The target was a DeoR family transcriptional regulator from Enterococcus: MIENYIEKEIMRQVKLTEYLYECKKLVISDVAKRLDVSFNTIKRDFDRLVFQLEDYIVSYEITKTHMTVWFDTIYTRYDLIKQIYSYSKFLNVCLLYLTDETNYLTIVENEFVSVTKAFQLKKMLNNIL

The starting design was a 72-residue minibinder: SEEEREKLLKKLIRYYDKVAKRLKEVKEMLEYYKESDDDDDDEDEIEELEEAIDILEVLLEILALLMMIVSP

The two are predicted to dock like this:
Amino acid sequence: MIENYIEKEIMRQVKLTEYLYECKKLVISDVAKRLDVSFNTIKRDFDRLVFQLEDYIVSYEITKTHMTVWFDTIYTRYDLIKQIYSYSKFLNVCLLYLTDETNYLTIVENEFVSVTKAFQLKKMLNNIL
Amino acid sequence: SEEEREKLLKKLIRYYDKVAKRLKEVKEMLEYYKESDDDDDDEDEIEELEEAIDILEVLLEILALLMMIVSP
């Protein structure tokens, strides 16, 4: 399951972005319950999301109870999700490996990814050959 | 650069095709062993093939996400 390899916060922020794209306005407590995390975690995710998607957002609002985002209508769901995934350190390590970055220490230094994750990625890719 | 991005995308597509081909081959081997349901010794082989399928499917998902990130 890919969820075991990609950062939990990235996967959660993808889901949050999809909810905001479809619904525009969300009740924070309902989202926290649906995603099985604390209220404060969802608020931090929102802050991260608006930072990551800054160029895609016309305006946003957060209150004690609700969060709202108005995305620029020229961007699709795909465009937004692509941007969130581009912040995954795991996926960036995969790209470095595929550019012939085979030294685990070089991978860790460039992306600050644990040696364990780099080893798992290399093992997975070697199994396809 | 756009040239480096295009080279990487072509490489990712090639890897995706290799993994997809391997997944098809493993599924065919699994079907062969399941058709031989009188042999208890095949249970370990079936389990190994099922684990390989799970791994290959995850690799396809990863490669698809990488191709998305690299795409213009």
């Amino acid at each position: 399951m890919i969820e075991n390899y990609i950062e939990k916060e990235i996967m959660r922020q993808v889901k949050l972005t999809e909810y905001l794209y479809e619904c525009k306005k969300l009740v924070i407590s309902d989202v926290a319950k649906r995603l099985d995390v604390s209220f404060n975690t969802i608020k931090r995710d929102f802050d991260r999301l608006v930072f990551q998607l800054e160029d895609y957002i016309v305006s946003y609002e957060i209150t004690k109870t609700h969060m709202t985002v108005w995305f620029d209508t020229i961007y699709t769901r795909y465009d937004l999700i692509k941007q969130i995934y581009s912040y995954s350190k795991f996926l960036n390590v995969c790209l470095l490996y595929l550019t012939d970055e085979t030294n685990y220490l070089t991978i860790v230094e460039n992306e600050f990814v644990s040696v364990t994750k780099a080893f798992q990625l290399k093992k997975m890719l070697n199994n396809i050959l | 650069s756009e040239e480096e991005r295009e080279k990487l995308l072509k490489k990712l597509i090639r890897y995706y095709d290799k993994v997809a081909k391997r997944l098809k081959e493993v599924k065919e081997m699994l079907e062969y062993y399941k058709e031989s349901d009188d042999d208890d010794d095949d249970e370990d082989e079936i389990e190994e093939l099922e684990e390989a399928i799970d791994i290959l499917e995850v690799l396809l998902e990863i490669l698809a996400l990488l191709m998305m990130i690299v795409s213009p």

The site was a mostly helical, hydrophobic surface of the target, with Y85, F90, L91, C94, L95 and L98 flanked by Y78, K82, I128 and the N-terminal M1, I2 and Y5. The binder's second helix supplied most of the contacts, while its first helix reached target L98, T99, D100 and I128. All structures and outcomes here were computed, so the verdicts reflect predicted interface quality and not measured affinity. Each variant introduced binder mutations into the best design so far, called the baseline.

## Variant 1: L12H, V58R, M68L and I69L

In helix 1, L12 only grazed target L95 and L98. In helix 2, V58 lay against target M1, Y5 and M124, M68 against target Y78 and K82, and I69 against target Y85, S86 and L91.

The variant scored far below the starting design. It could not be placed reliably on the target, so no contacts explained the loss. Polar or charged side chains at 12 and 58 may have suited their hydrophobic surroundings poorly, but the four mutations could not be separated.

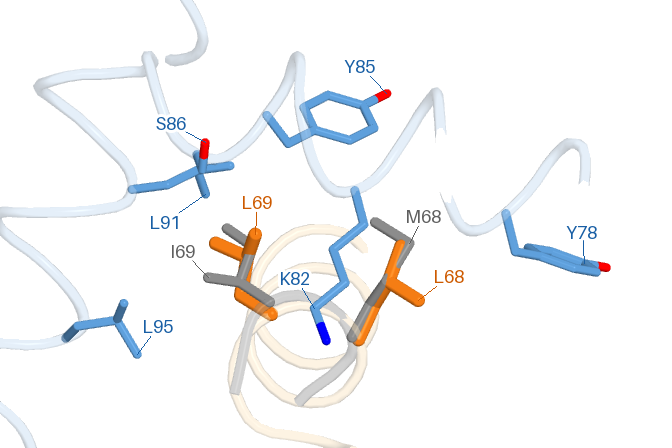
I69L and M68L near target Y78, K82, Y85 and L91, with old side chains in gray, new ones in orange and target residues in blue. Only one of the repeated predictions is pictured each time, with dashes for its possible hydrogen bonds; the discussion ignores those that don't recur across predictions.

## Variant 2: Y15E and E28A

Both positions were in helix 1, where Y15 rested on target L98 and E28 had no lasting contact with the target. The pair was predicted to be neutral and was not kept. E15 touched target I128 instead, and binder I62 picked up target C94, which perhaps offset the missing aromatic ring.

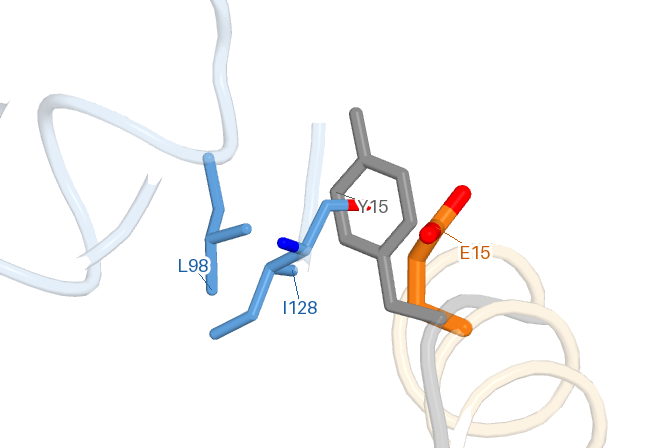
Y15E with target L98 and I128.

## Variant 3: I69L

Near the end of helix 2, I69 contacted target Y85, S86 and L91. Leucine outperformed it in silico, and this variant became the baseline.

L69 kept those partners and added target L95. Leucine branches farther from the backbone than isoleucine, which probably fitted this patch better, and it generally favors helices. Elsewhere, binder K18, R22 and L59 gained target L129, I128 and L121, respectively, while binder V19 and L59 lost target I128 and binder L65 lost target I2.

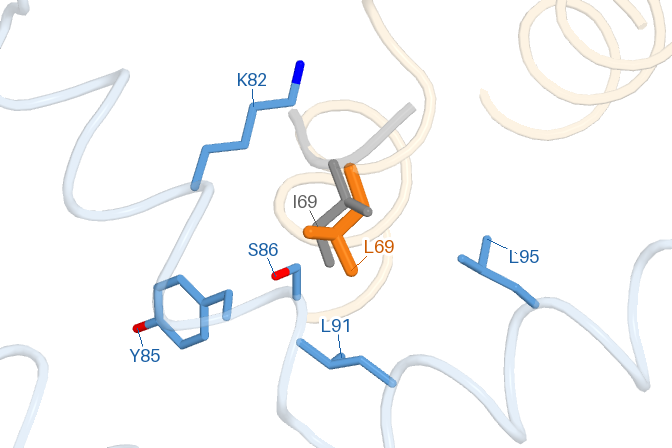
I69L among target Y85, S86, L91 and L95.

## Variant 4: M68E

In the new baseline, M68 lay across target Y78, K82 and Y85. Glutamate brought a large predicted loss. E68 made a backbone hydrogen bond to target K82, and binder L12 gained target L98, but the methionine's packing was gone. Although a nearby lysine might seem to invite an acid, this spot probably needed a nonpolar group against the tyrosine rings and the lysine's hydrocarbon stem.

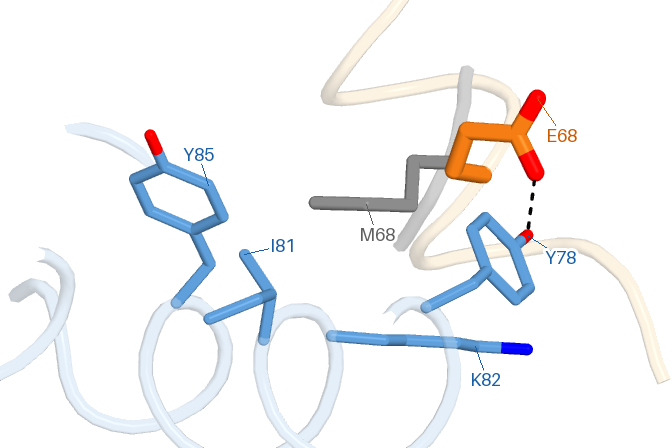
M68E beside target Y78, I81, K82 and Y85.

## Variant 5: L59K

L59, in helix 2, sat against target L121, M124 and L125. The lysine variant scored level with the baseline and was set aside. K59 leaned on target I128 and hydrogen-bonded to its backbone, while binder R22 and L56 lost that residue and binder K18 lost target L129. The new and lost interactions may have roughly cancelled.

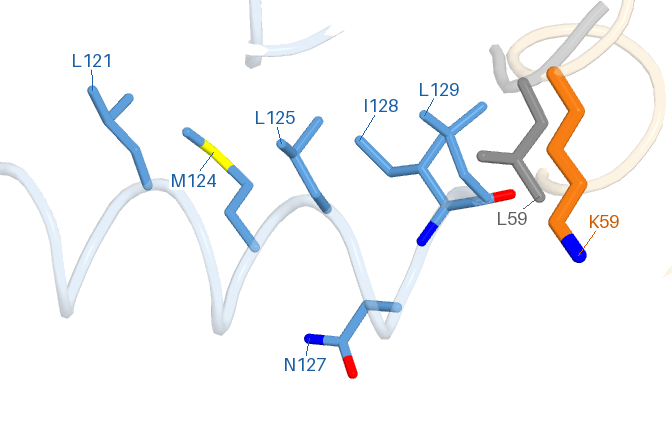
L59K with target L121, M124, L125 and I128.

## Variant 6: R22L and M68H

R22 reached from helix 1 to target I128, and M68 covered target Y78, K82 and Y85. Together the mutations were predicted to be strongly deleterious, and no dependable binding mode emerged. Given M68E, putting another polar residue at 68 was a plausible cause, although R22L could also have contributed.

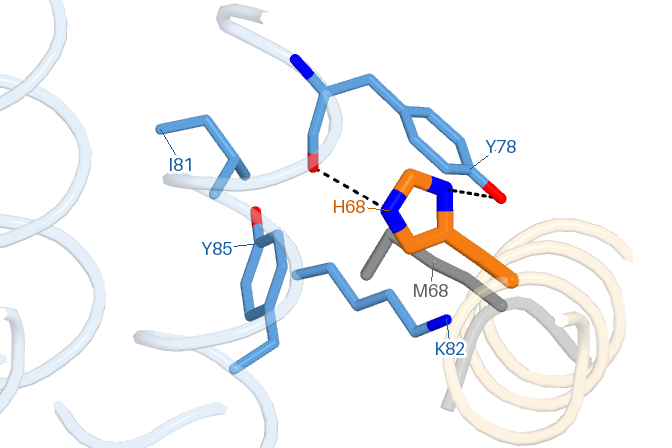
M68H near target Y78, K82 and Y85.

## Variant 7: L65I

L65 faced target Y85 and L91 from helix 2. Its isomer made no appreciable difference to the prediction, so the baseline kept leucine. I65 held both partners, though binder M68 lost target Y85. An aliphatic side chain of this size apparently served with either branching pattern.

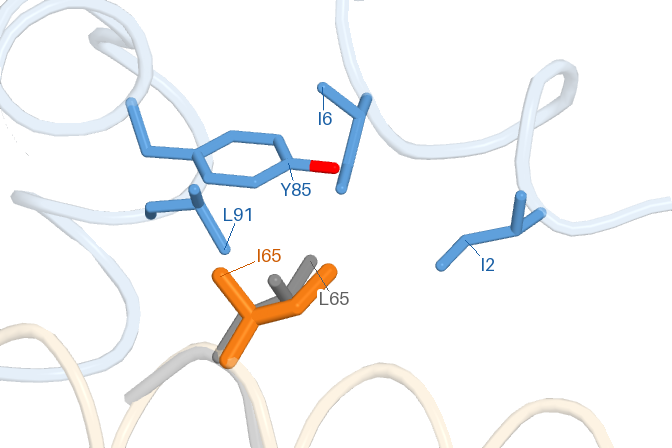
L65I with target I2, I6, Y85 and L91.

## Variant 8: L59M and L65E

L59 contacted target L121, M124 and L125, while L65 contacted target Y85 and L91. This variant was predicted to bind far worse, and its position on the target was too uncertain to assign contacts. Burying a carboxylate at 65 seemed a likelier problem than the conservative change at 59, but neither mutation was tested alone.

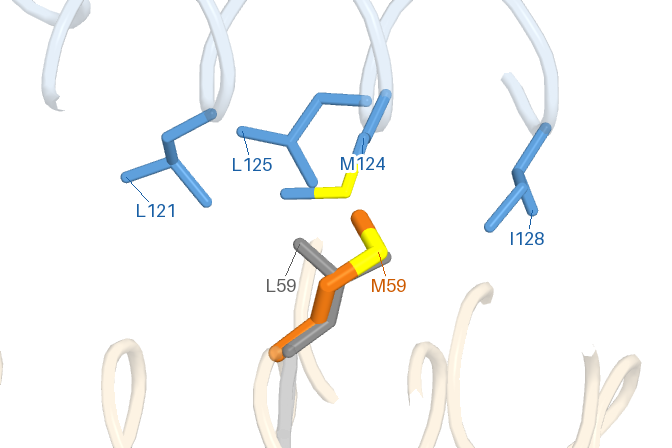
L59M beside target L121, M124, L125 and I128.

## Variant 9: L69M

L69 was nestled among target Y85, S86, L91 and L95. Methionine underperformed it in silico. M69 retained target Y85 and L91 but gave up target S86 and L95, while binder L65 regained target I2. The flexible, unbranched chain probably filled this space less well, despite being hydrophobic.

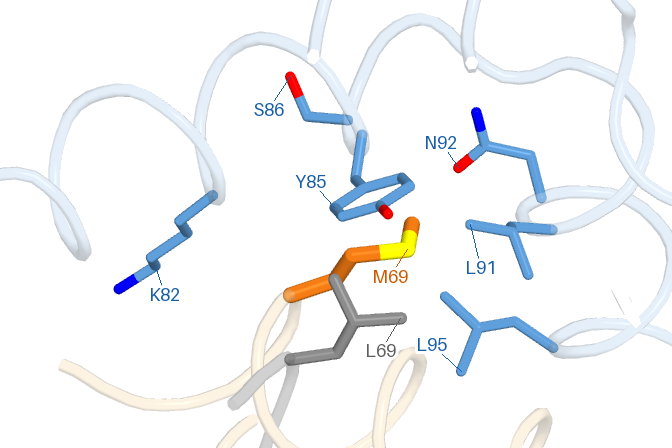
L69M among target Y85, S86, L91 and L95.

## Variant 10: L8E

Early in helix 1, L8 touched target T99. The mutation was predicted to be neutral and was not carried forward. E8 still touched that threonine, and binder L12 gained target L98. Binder K11 lost its hydrogen bond to the backbone of target L98, and binder I62 lost target Y5. Position 8 was probably exposed enough for a charge to stay solvated.

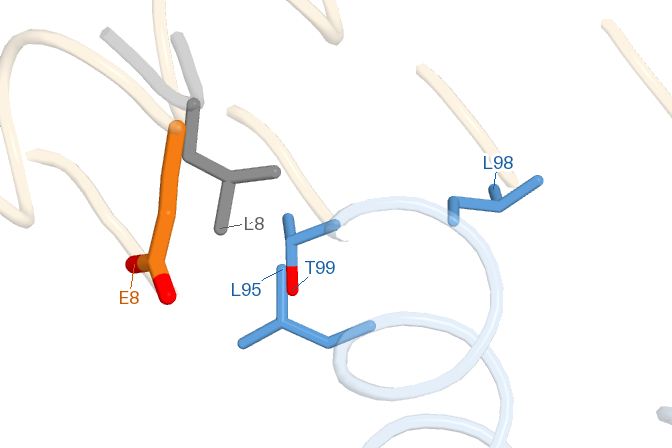
L8E with target L95, L98 and T99.

## Variant 11: L12I and L59K

L12 made only glancing contact with target L95 and L98, and L59 lay against target L121, M124 and L125. The pair gave a predicted gain, and both mutations entered the baseline.

I12 now packed against target L98, and K59 against target I128. As in variant 5, binder K18, R22 and L56 lost their contacts with target I128 or L129. Since L59K alone had been neutral on the same baseline, the gain likely came from the closer fit of I12, either by itself or in concert with K59.

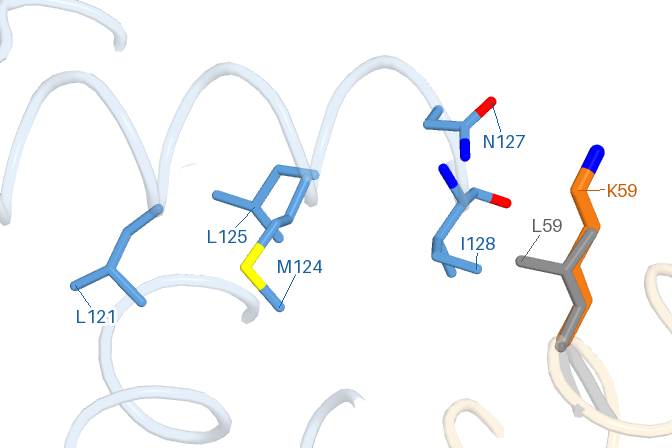
L59K near target L121, M124, L125 and I128.

## Variant 12: I62F and L65Y

I62 contacted target I2, Y5 and F90, and L65, one helical turn along, contacted target Y85 and L91. The double aromatic variant scored far below the baseline. No trustworthy model of the complex resulted. Two bulky rings may have kept helix 2 from settling against the target, though their separate effects were unknown.

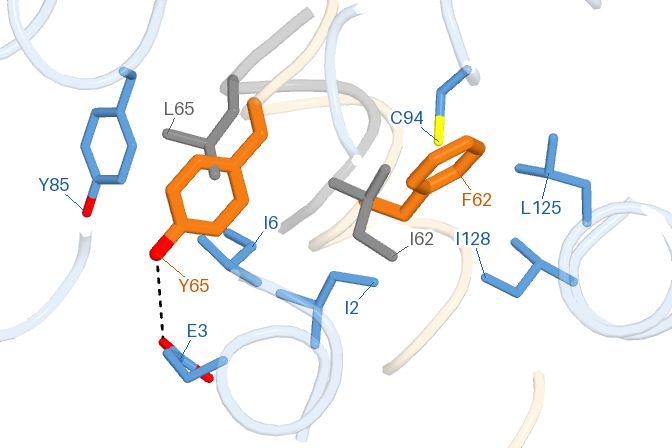
I62F and L65Y with target I2, I6, Y85, C94 and I128.

## Variant 13: I62L and L66F

I62 sat against target I2, Y5 and F90, and L66, on the same helix face, against target L91, C94 and L95. The combination was predicted to bind worse.

F66 kept its partners and added target L98, and binder E61 gained a hydrogen bond to the backbone of target I2. However, L62 retained only target I2, and binder M68 lost target Y85. The lost packing against the target's aromatic residues may have outweighed the additions, with either mutation potentially responsible.

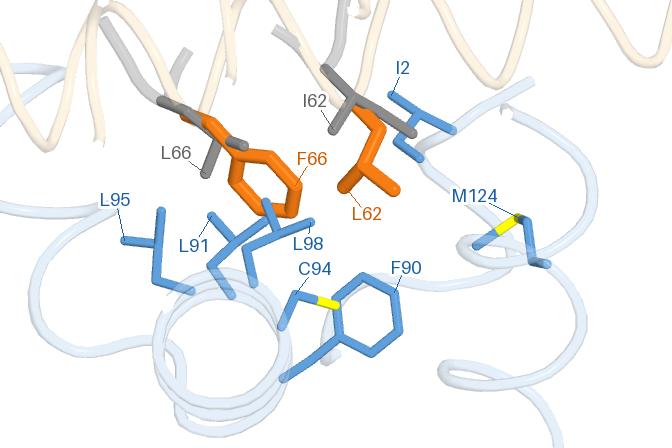
L66F and I62L among target I2, F90, L91, C94, L95 and L98.

## Variant 14: E4A, E48R, E61K and L63Y

E61 touched target I2, whereas E4 in helix 1 and E48 and L63 in helix 2 had no consistent target partner. The set scored above the baseline, and all four mutations were carried forward.

K61 stayed on target I2, Y63 reached target L129, and binder V58 gained target I128. The tyrosine may have extended the interface, and replacing three glutamates made a very acidic binder less negative. No variant isolated either effect.

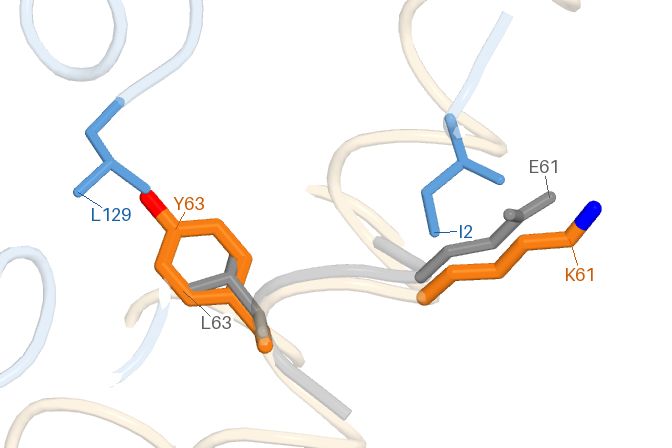
E61K and L63Y with target I2 and L129.

## Variant 15: V58F and L65N

V58 was surrounded by target M1, I2, Y5 and I128, while L65 still faced target Y85 and L91. The result was a large predicted loss.

F58 exchanged target M1 for target N4, and N65 kept the leucine's neighbors. Binder I55 gained target I2 as binder K61 lost it, and binder I62 traded target I128 for target I6. These shifts did not readily explain so large a drop. A polar amide in a nonpolar spot, or crowding by the new ring, could have been the cause.

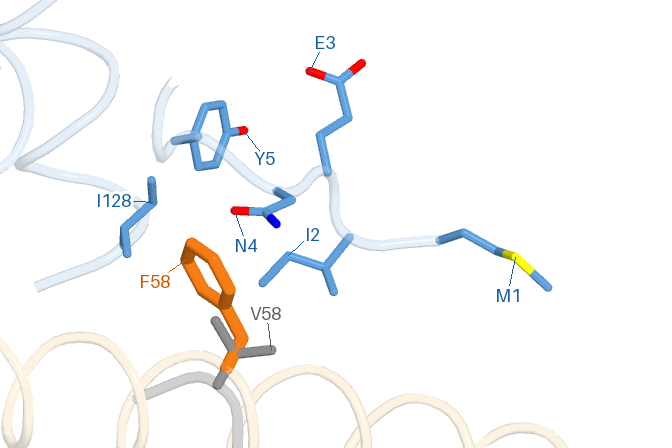
V58F beside target M1, I2, N4, Y5 and I128.

## Variant 16: K61Y

K61 contacted only target I2. Tyrosine scored about the same, and lysine stayed in the baseline. Y61 kept that contact, reached target M11 and hydrogen-bonded to target Y85. The extra interactions brought no predicted benefit, perhaps because they only repaid the cost of displacing water.

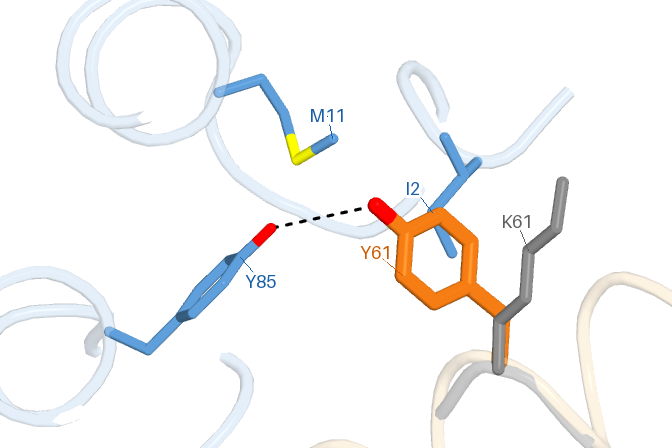
K61Y with target I2, M11 and Y85.

## Variant 17: L65F and S71D

L65 lay on target Y85 and L91, and S71, in the binder's terminal loop, made a backbone hydrogen bond to target K82. The pair was predicted to be deleterious. D71 preserved that bond, and F65 kept its partners while adding target I2 and I6, so the contacts did not account for the loss. An awkward fit of the ring or the added charge might have been responsible.

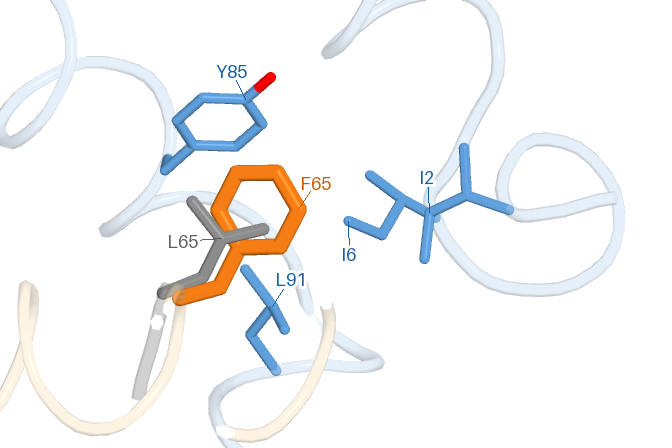
L65F among target I2, I6, Y85 and L91.

## Variant 18: L69A

L69 spanned target Y85, S86, L91 and L95. The alanine variant underperformed the baseline in silico. A69 merely brushed target K82 and L95, suggesting that a methyl group was too short to fill the space leucine had occupied.

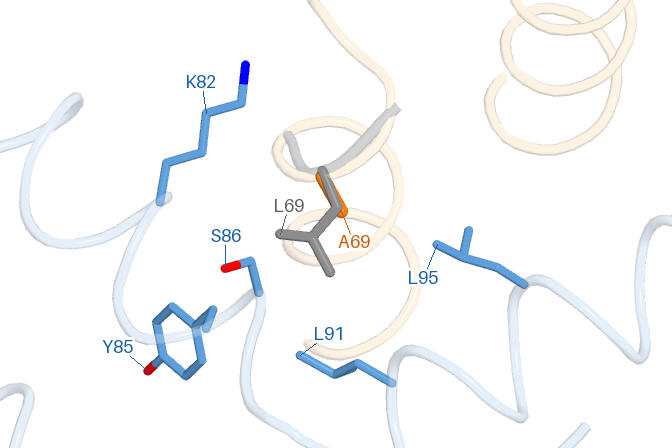
L69A with target K82, Y85, S86, L91 and L95.

## The final design

Variant 14 was the best overall: SEEAREKLLKKIIRYYDKVAKRLKEVKEMLEYYKESDDDDDDEDEIERLEEAIDILEVKLKIYALLMMLVSP

It carried E4A, L12I, E48R, L59K, E61K, L63Y and I69L. It scored far above the starting design, and its interface was predicted with confidence.

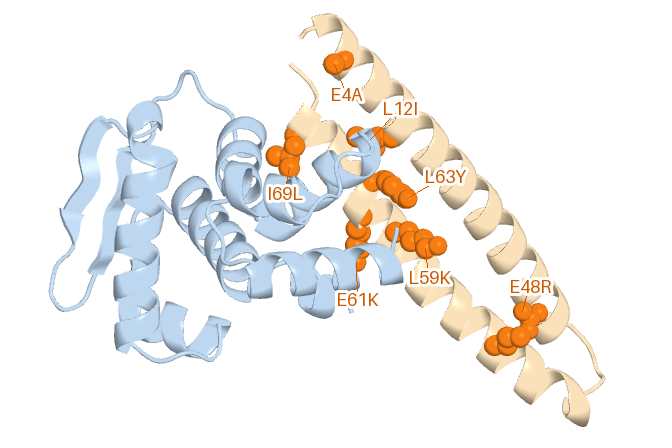
The whole final complex, with the target in pale blue, the binder in pale orange and side chains that differ from the start as orange spheres.

## What this target wanted from a binder

The predictions favored a stripe of medium-sized hydrophobic side chains along helix 2. Binder V58 and I62 met the target's N-terminal segment and I128, while binder L65, L66, L69 and V70 covered the patch around target Y85, L91 and L95. Single mutations gave the clearest preferences: leucine over isoleucine, methionine or alanine at 69, methionine far over glutamate at 68, and either leucine or isoleucine at 65.

Around that stripe, binder I12 and Y15 rested on target L98, binder K11 formed a salt bridge with target D100, binder Y63 reached target L129, and binder S71 made a backbone hydrogen bond to target K82. Binder positions 8, 15, 59 and 61 appeared more permissive, each accepting charged as well as uncharged residues.

The predictions argued against polar or charged replacements at 65 and 68 and against aromatic rings at 58, 62, 65 and 66, although apart from M68E that evidence came from combined mutations. They favored a snug, largely aliphatic core, and extra contacts alone were no guarantee of a predicted gain.